Interviewer: What surface does the binder cover? The target is a RICIN domain-containing protein from Nocardiopsis, possibly just one domain of it.

Target sequence: MPPLIPDGVYLISCAGADLSIDLSGGGTRPATPLIGRGPHRGDNQKWEVRNVDGVNGVNEFRLRSVLGAVYVGIGFGRRQPLEAAVQPLPMPWSIEPAGPDLFRIRNPFADQSLSLAGDTEGSRLNLPPWEDGALQKWVFEPA

Starting 64-residue minibinder: SPYDYTEEDLKDFARSYAEKKGLEDEYDEDNEDNLIDYALKYVYEYGSDAEYRRALKAVTRVLQ

Here is the predicted structure of the unmutated complex.
Amino acid sequence: MPPLIPDGVYLISCAGADLSIDLSGGGTRPATPLIGRGPHRGDNQKWEVRNVDGVNGVNEFRLRSVLGAVYVGIGFGRRQPLEAAVQPLPMPWSIEPAGPDLFRIRNPFADQSLSLAGDTEGSRLNLPPWEDGALQKWVFEPA
Amino acid sequence: SPYDYTEEDLKDFARSYAEKKGLEDEYDEDNEDNLIDYALKYVYEYGSDAEYRRALKAVTRVLQ
């Protein structure tokens, strides 16, 4: 069974706001925040989505910045919901259908779904429980 | 191991990483971000893919 998202480079945009996942300031230091920003298709909005398994229909993927070897992951600290950030080590994300051409991106180990904290420019990405919310649903556009 | 790693397992991994990299003087086991960072680095570099995935699961539990 092929993976739901073919390996490739994507702009990843929120269903509930005109915002794309953006590496804040283009920085690649550990725990650099992820934010929502109006799509401009710069490299800091481009993500290499790669299936972890490659062959078995597993819906787990690594999301690597095209700017360098940093991956969508979990930021430092314990404030709930946890913040999303890039990290130098990869983690798997389960990418699952969430409507027509829409996807949920979740931590396979917990009820933590990648979400915008708000619908305005610069809103942080965090990992609240799944609520079927428009700010938790994502469109993958080949870039 | 067929069981999830414990926090003590993560500490063992982080200490081993600090030792192998000569970072013992910089490592602060009471700083949970430092512990998690070194533990994952150890398992990523020296463990199998399955062990790394298991370490990530354990880290997720610690972060909750």
């Amino acid at each position: 069974m092929p993976p739901l998202i073919p390996d490739g480079v994507y702009l990843i945009s929120c269903a509930g706001a005109d915002l794309s996942i953006d590496l804040s300031g283009g920085g690649t230091r550990p725990a650099t925040p992820l934010i929502g920003r109006g799509p401009h298709r710069g490299d800091n909005q481009k993500w290499e989505v790669r299936n972890v398994d490659g062959v078995n229909g597993v819906n787990e993927f690594r999301l690597r910045s095209v700017l360098g070897a940093v991956y969508v992951g979990i930021g430092f600290g314990r404030r709930q919901p946890l913040e999303a950030a890039v990290q130098p080590l990869p983690m798997p994300w389960s990418i699952e259908p969430a409507g027509p051409d829409l996807f949920r991106i979740r931590n396979p180990f917990a009820d933590q779904s990648l979400s915008l904290a708000g619908d305005t420019e610069g809103s942080r990405l965090n990992l609240p429980p799944w609520e079927d919310g428009a700010l938790q649903k994502w469109v993958f556009e080949p870039a | 191991s067929p069981y999830d790693y414990t926090e003590e397992d993560l500490k063992d991994f982080a200490r081993s990483y600090a030792e192998k990299k000569g970072l013992e003087d910089e490592y602060d086991e009471d700083n949970e971000d430092n512990l998690i960072d070194y533990a994952l680095k150890y398992v990523y570099e020296y463990g199998s893919d399955a062990e790394y995935r298991r370490a990530l699961k354990a880290v997720t539990r610690v972060l909750q």

Designer: It covers mostly loops, using its second and third helices. The target offers nonpolar side chains at I74, F76, L82, L89, P90, M91, P92 and F109, with charged E60 and R78 among them. Every structure and binding effect here is computed, and none is measured.

Interviewer: What does the K41G and K57Y mutant do to the interaction?

Designer: It is predicted to loosen it greatly. Binder K41 lies against target L89, and K57 against target F109, but the mutant has no reliable pose. Glycine removes a side chain and can destabilize a helix, while tyrosine adds bulk. Either could be responsible.

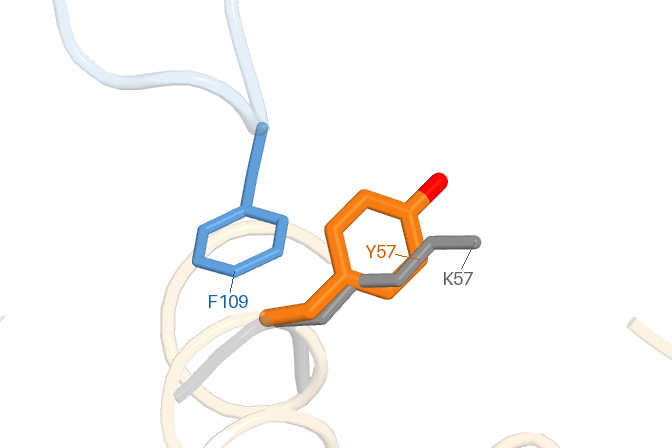
K57Y near target F109, overlaid on the earlier pose, with the old side chain gray, the new one orange and target residues blue. The close-ups each come from a single predicted structure, whose polar contacts are dashed; the text counts only contacts that most of the models share.

Interviewer: What's the binding outcome of Y44F with Y52V?

Designer: A large predicted reduction. Both tyrosines rest on target L89 and P90, and Y52, in helix 3, also hydrogen-bonds to the P90 backbone. Valine offers neither that reach nor a hydroxyl, which may be why no convincing complex emerges, though Y44F could contribute.

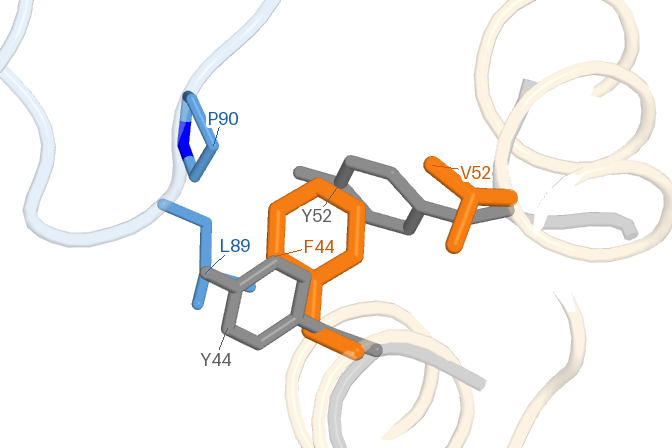
Y44F and Y52V with target L89 and P90, overlaid on the earlier pose.

Interviewer: Does K57W sacrifice binding strength?

Designer: Yes, a great deal in the prediction, which leaves the binder's placement uncertain. Lysine's flexible chain lies along target F109, and a broad, rigid ring may not fit there, as could also be true of tyrosine.

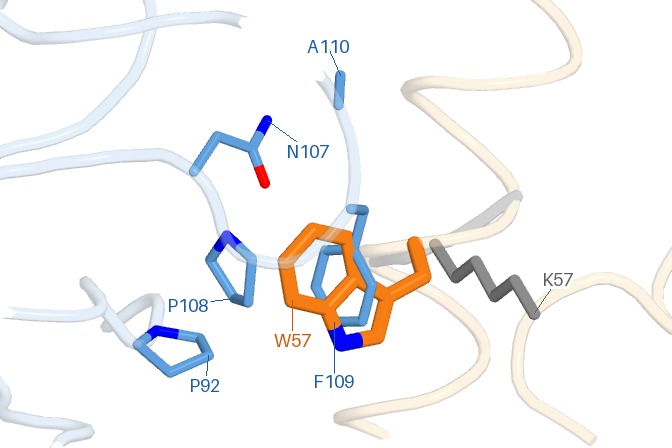
K57W near target P92 and N107 through A110, overlaid on the earlier pose.

Interviewer: Does the Y52M mutant gain or lose affinity?

Designer: It loses much of its predicted affinity and has no dependable pose. Methionine is nonpolar, but it lacks the flat ring that covers target L89 and P90 and the hydroxyl that bonds to the backbone. Nonpolar character alone seems insufficient.

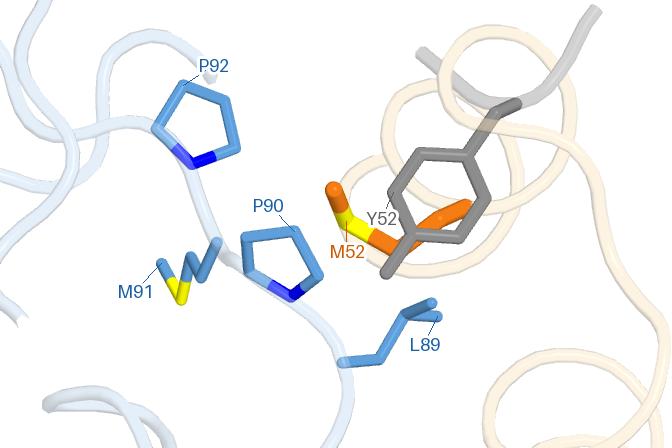
Y52M with target L89, P90, M91 and P92.

Interviewer: In what direction, if any, would L63E move binding?

Designer: Sharply downward, in the prediction. Near the binder's C-terminus, L63 nestles against target I74 and L82, and its backbone hydrogen-bonds to target Q80. The mutant's position is unresolved, perhaps because a charge is costly beside that greasy patch.

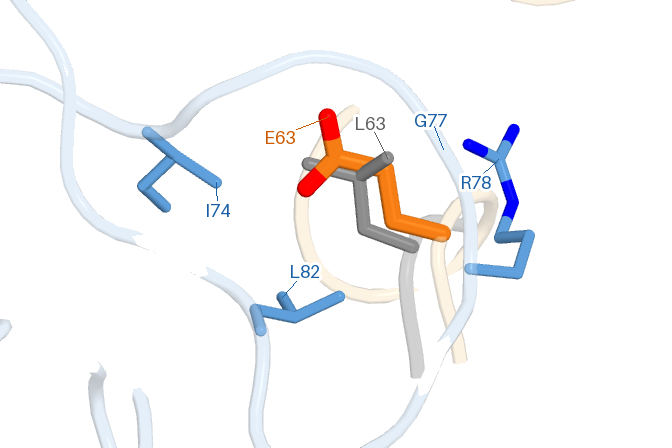
L63E near target I74, G77, R78 and L82, overlaid on the earlier pose.

Interviewer: Would Y44I with L56F likely compromise the binder's hold?

Designer: Yes, severely, with no trustworthy pose predicted. Y44 covers target L89 and P90 from helix 2, while L56 sits among target M91, P92 and F109 from helix 3. Losing a ring at the first site or crowding the second might each spoil the fit.

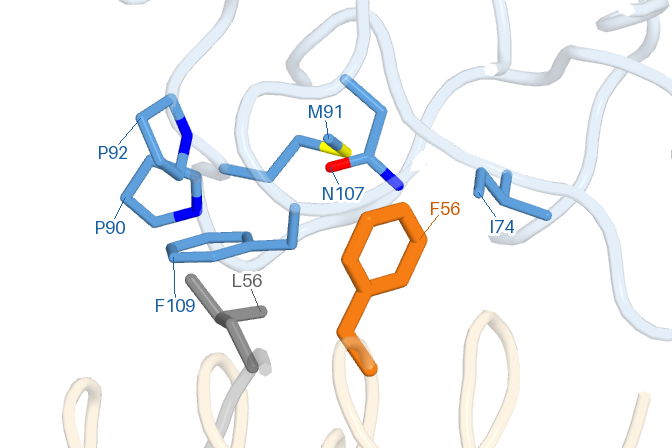
L56F with target I74, P90, M91, P92, N107 and F109.

Interviewer: What do K41Q and R53M do to the interaction?

Designer: They loosen the modelled interaction. Q41 keeps the contact with target L89. Binder R53, in helix 3, has a salt bridge to target E60 and leans on target F109, whereas M53 touches P92 instead. Binder Y52 also loses L89. I suspect the missing charge pair, but this mutant doesn't isolate it.

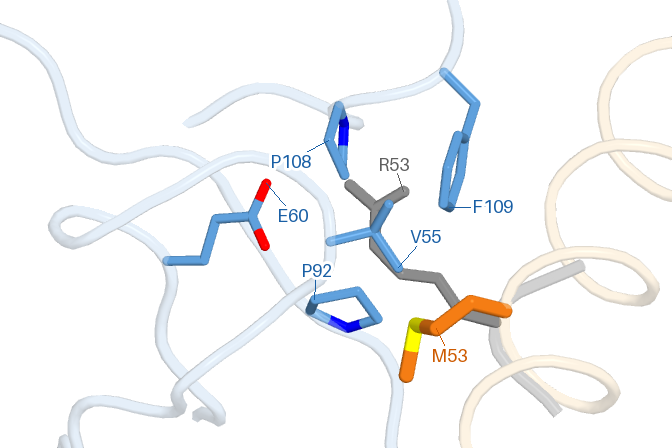
R53M with target V55, E60, P92, P108 and F109.

Interviewer: What's the outcome of E32Q with R53I?

Designer: A large reduction in predicted binding. In helix 2, Q32 still meets target R78, but a hydrogen bond replaces the salt bridge. I53 contacts target V55, P92 and F109 and cannot pair with E60. Binder V62 also loses its backbone hydrogen bond to R78. The added nonpolar contact apparently cannot repay these losses.

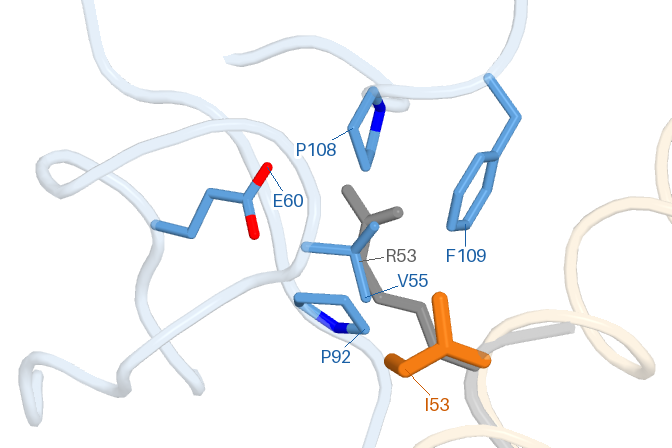
R53I with target V55, E60, P92, P108 and F109.

Interviewer: Does L63W sacrifice binding strength?

Designer: No, predicted strength is roughly preserved, and the starting design remains the current lead. Tryptophan gives up leucine's contacts and only grazes target R78. Binder T60 gains contact with target A110 but loses its hydrogen bond to N107. Leucine's exact fit therefore seems dispensable, and glutamate's trouble may lie in its charge.

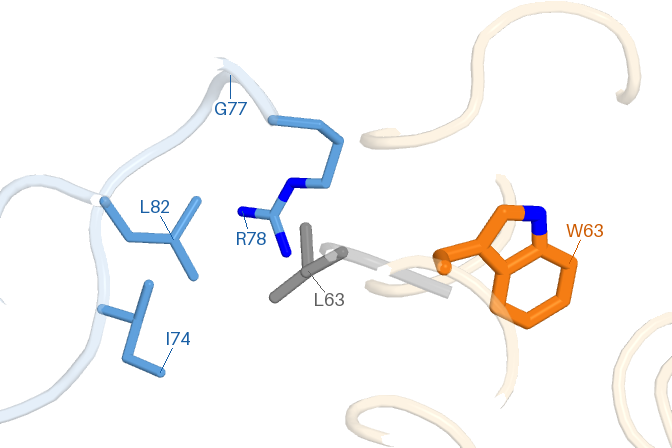
L63W with target I74, G77, R78 and L82.

Interviewer: Does the mutant with D33I and Y52F gain or lose affinity?

Designer: It loses predicted affinity. Binder D33, in helix 2, touches target F76 and hydrogen-bonds to the G77 backbone, while I33 merely brushes F76. F52 still covers target L89 and P90 but has no hydroxyl for the backbone bond. Either replacement could account for the decline.

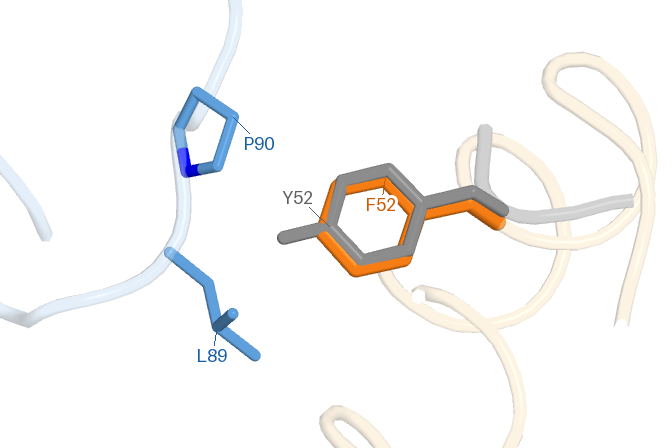
Y52F with target L89 and P90.

Interviewer: Which way, if any, would Y44F with L63E move binding?

Designer: Downward, as modelled. F44 retains tyrosine's contacts with target L89 and P90, but E63 makes no lasting contact. Binder T60 trades target F109 for I74, V62 loses its bond to target R78, and binder I36 picks up R78. The contacts don't explain why this pair suffers less than L63E alone.

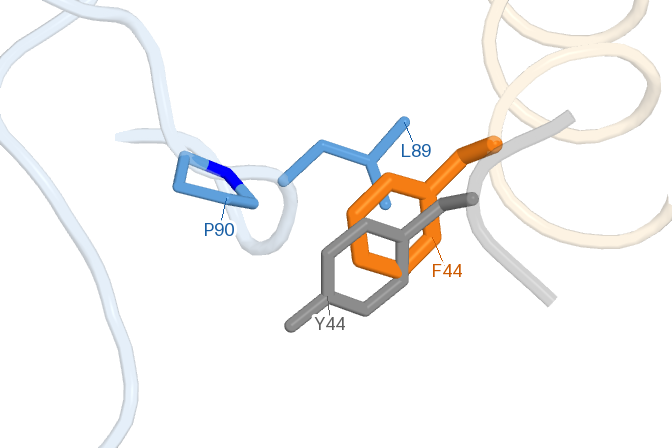
Y44F with target L89 and P90.

Interviewer: Would Y52W with V62E likely compromise the hold?

Designer: Yes, the predicted hold is far weaker, with no clear binding position. Tryptophan is larger than tyrosine and may be unable to reproduce its bond to target P90. V62 binds target R78 through its backbone, so glutamate's effect there is hard to judge.

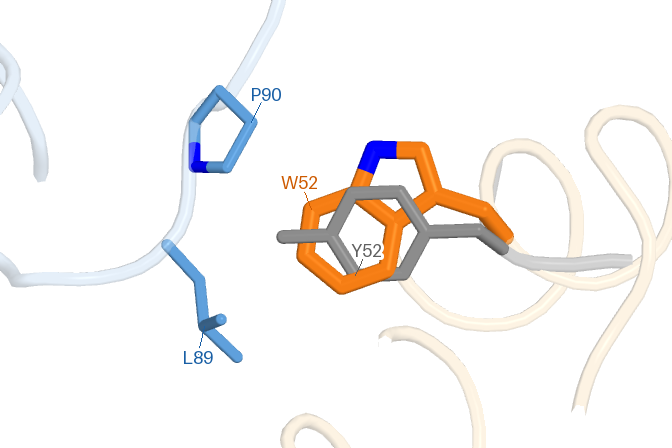
Y52W near target L89 and P90, overlaid on the earlier pose.

Interviewer: What does R53E do to the interaction?

Designer: It loosens it drastically in the prediction, and no credible pose remains. Arginine pairs with target E60 and lies on F109. Glutamate would put one negative charge near another, plausibly turning attraction into repulsion.

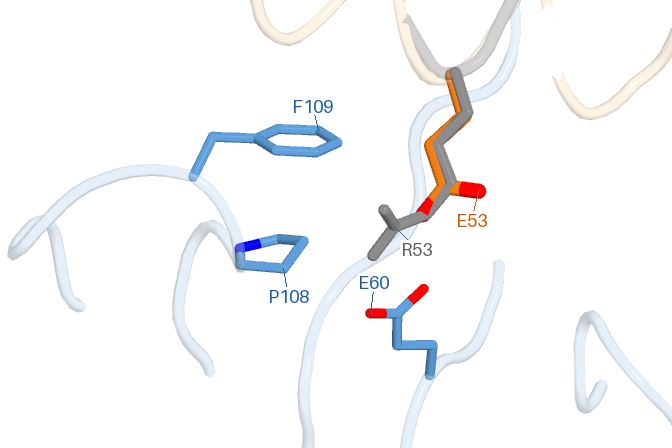
R53E near target E60, P108 and F109, overlaid on the earlier pose.

Interviewer: What's the binding outcome of R53N with T60L?

Designer: A steep predicted reduction, without a well-defined complex. Asparagine is too short and uncharged to mimic arginine's salt bridge. Binder T60 touches target F109 and hydrogen-bonds to target N107, a bond leucine's side chain cannot make. Both losses may matter.

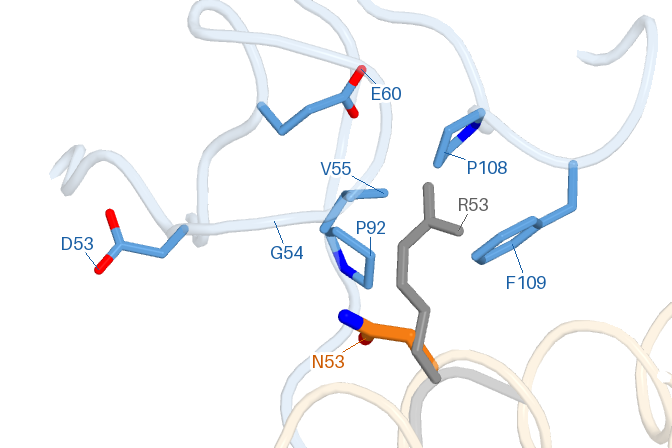
R53N with target D53, G54, V55, E60, P92, P108 and F109.

Interviewer: Do D37A and K41H sacrifice binding strength?

Designer: No, predicted strength improves, and this mutant becomes the current lead. Binder position 37 has no persistent target contact before or after. H41 meets target L89 as lysine does, and binder Y52 loses its L89 contact, so the contacts don't explain the gain. Alanine may stabilize helix 2, or histidine may sit better on L89.

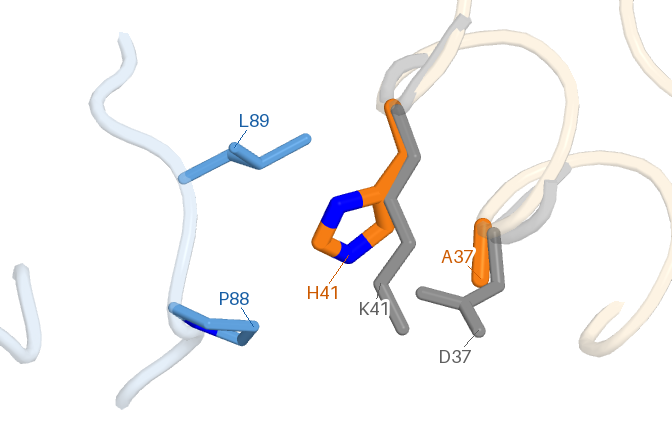
K41H and D37A with target P88 and L89.

Interviewer: With D33P added, does the current lead gain or lose affinity?

Designer: It gains predicted affinity, and the replacement is kept. P33 stays against target F76 but drops the hydrogen bond to G77. Binder I36, A37 and L40 now gather around F76 too, although binder L56 loses target M91. Proline can suit the early part of a helix, and it may set this nonpolar face against the ring.

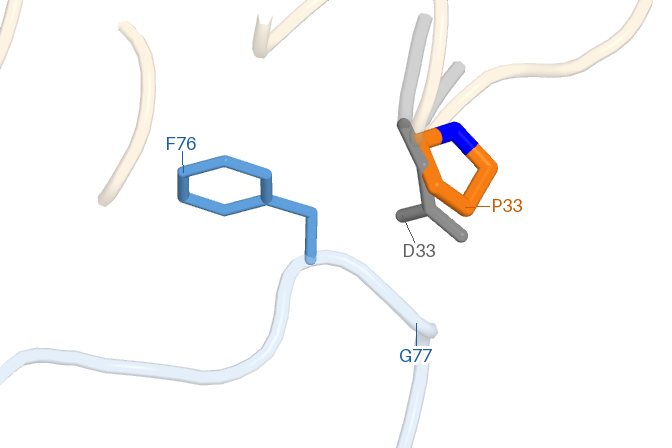
D33P with target F76 and G77.

Interviewer: In what direction, if any, would R53A move binding?

Designer: Far downward from the current lead, in the prediction. A53 still touches target F109, but the salt bridge to target E60 disappears, and binder T60 loses F109. Since alanine brings neither bulk nor repulsion, the drop suggests that arginine itself contributes strongly.

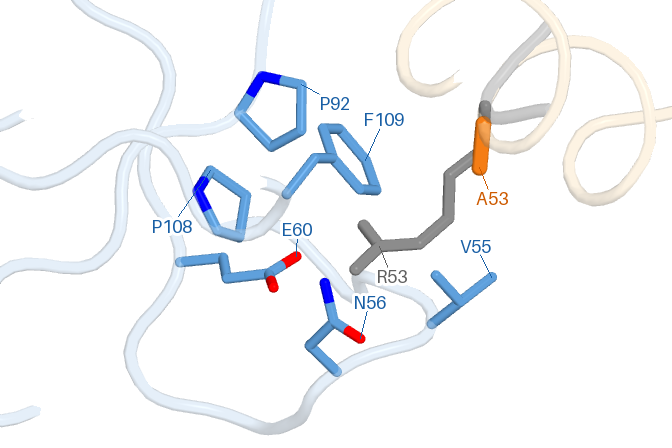
R53A with target V55, N56, E60, P92, P108 and F109.

Interviewer: Which design comes out best overall?

Designer: The one carrying D33P, D37A and K41H. Its predicted binding is far better than the starting design's, and its interface is modelled with confidence.

Final sequence: SPYDYTEEDLKDFARSYAEKKGLEDEYDEDNEPNLIAYALHYVYEYGSDAEYRRALKAVTRVLQ

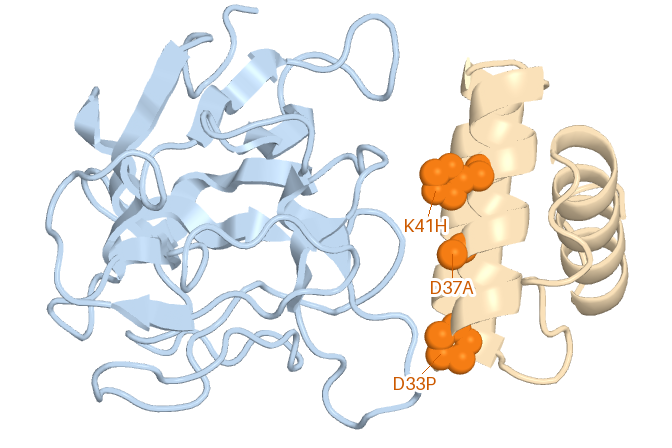
The whole final complex, with the target pale blue, the binder pale orange and the replaced side chains as orange spheres.

Interviewer: What does this target want from a binder?

Designer: The predictions favor arginine at binder position 53, paired with target E60, and tyrosine at 52, covering target L89 and P90 and bonding to the backbone. Around target F76 they favor a nonpolar face of P33, I36, A37 and L40. Against target F109, flexible K57 fares better than tryptophan.

The best model also has H41 and aromatic Y44 on target L89, L56 on target P92 and F109, T60 bonded to target N107, and E32 and the V62 backbone holding target R78, though no mutant tests these singly. Binder L63 ends up against target F76 and L82, and that position tolerates tryptophan in the starting design.

The predictions argue against losing or reversing the positive charge at binder 53, giving up the tyrosine at 52, placing a bulky ring at 57, or putting a negative charge at 63.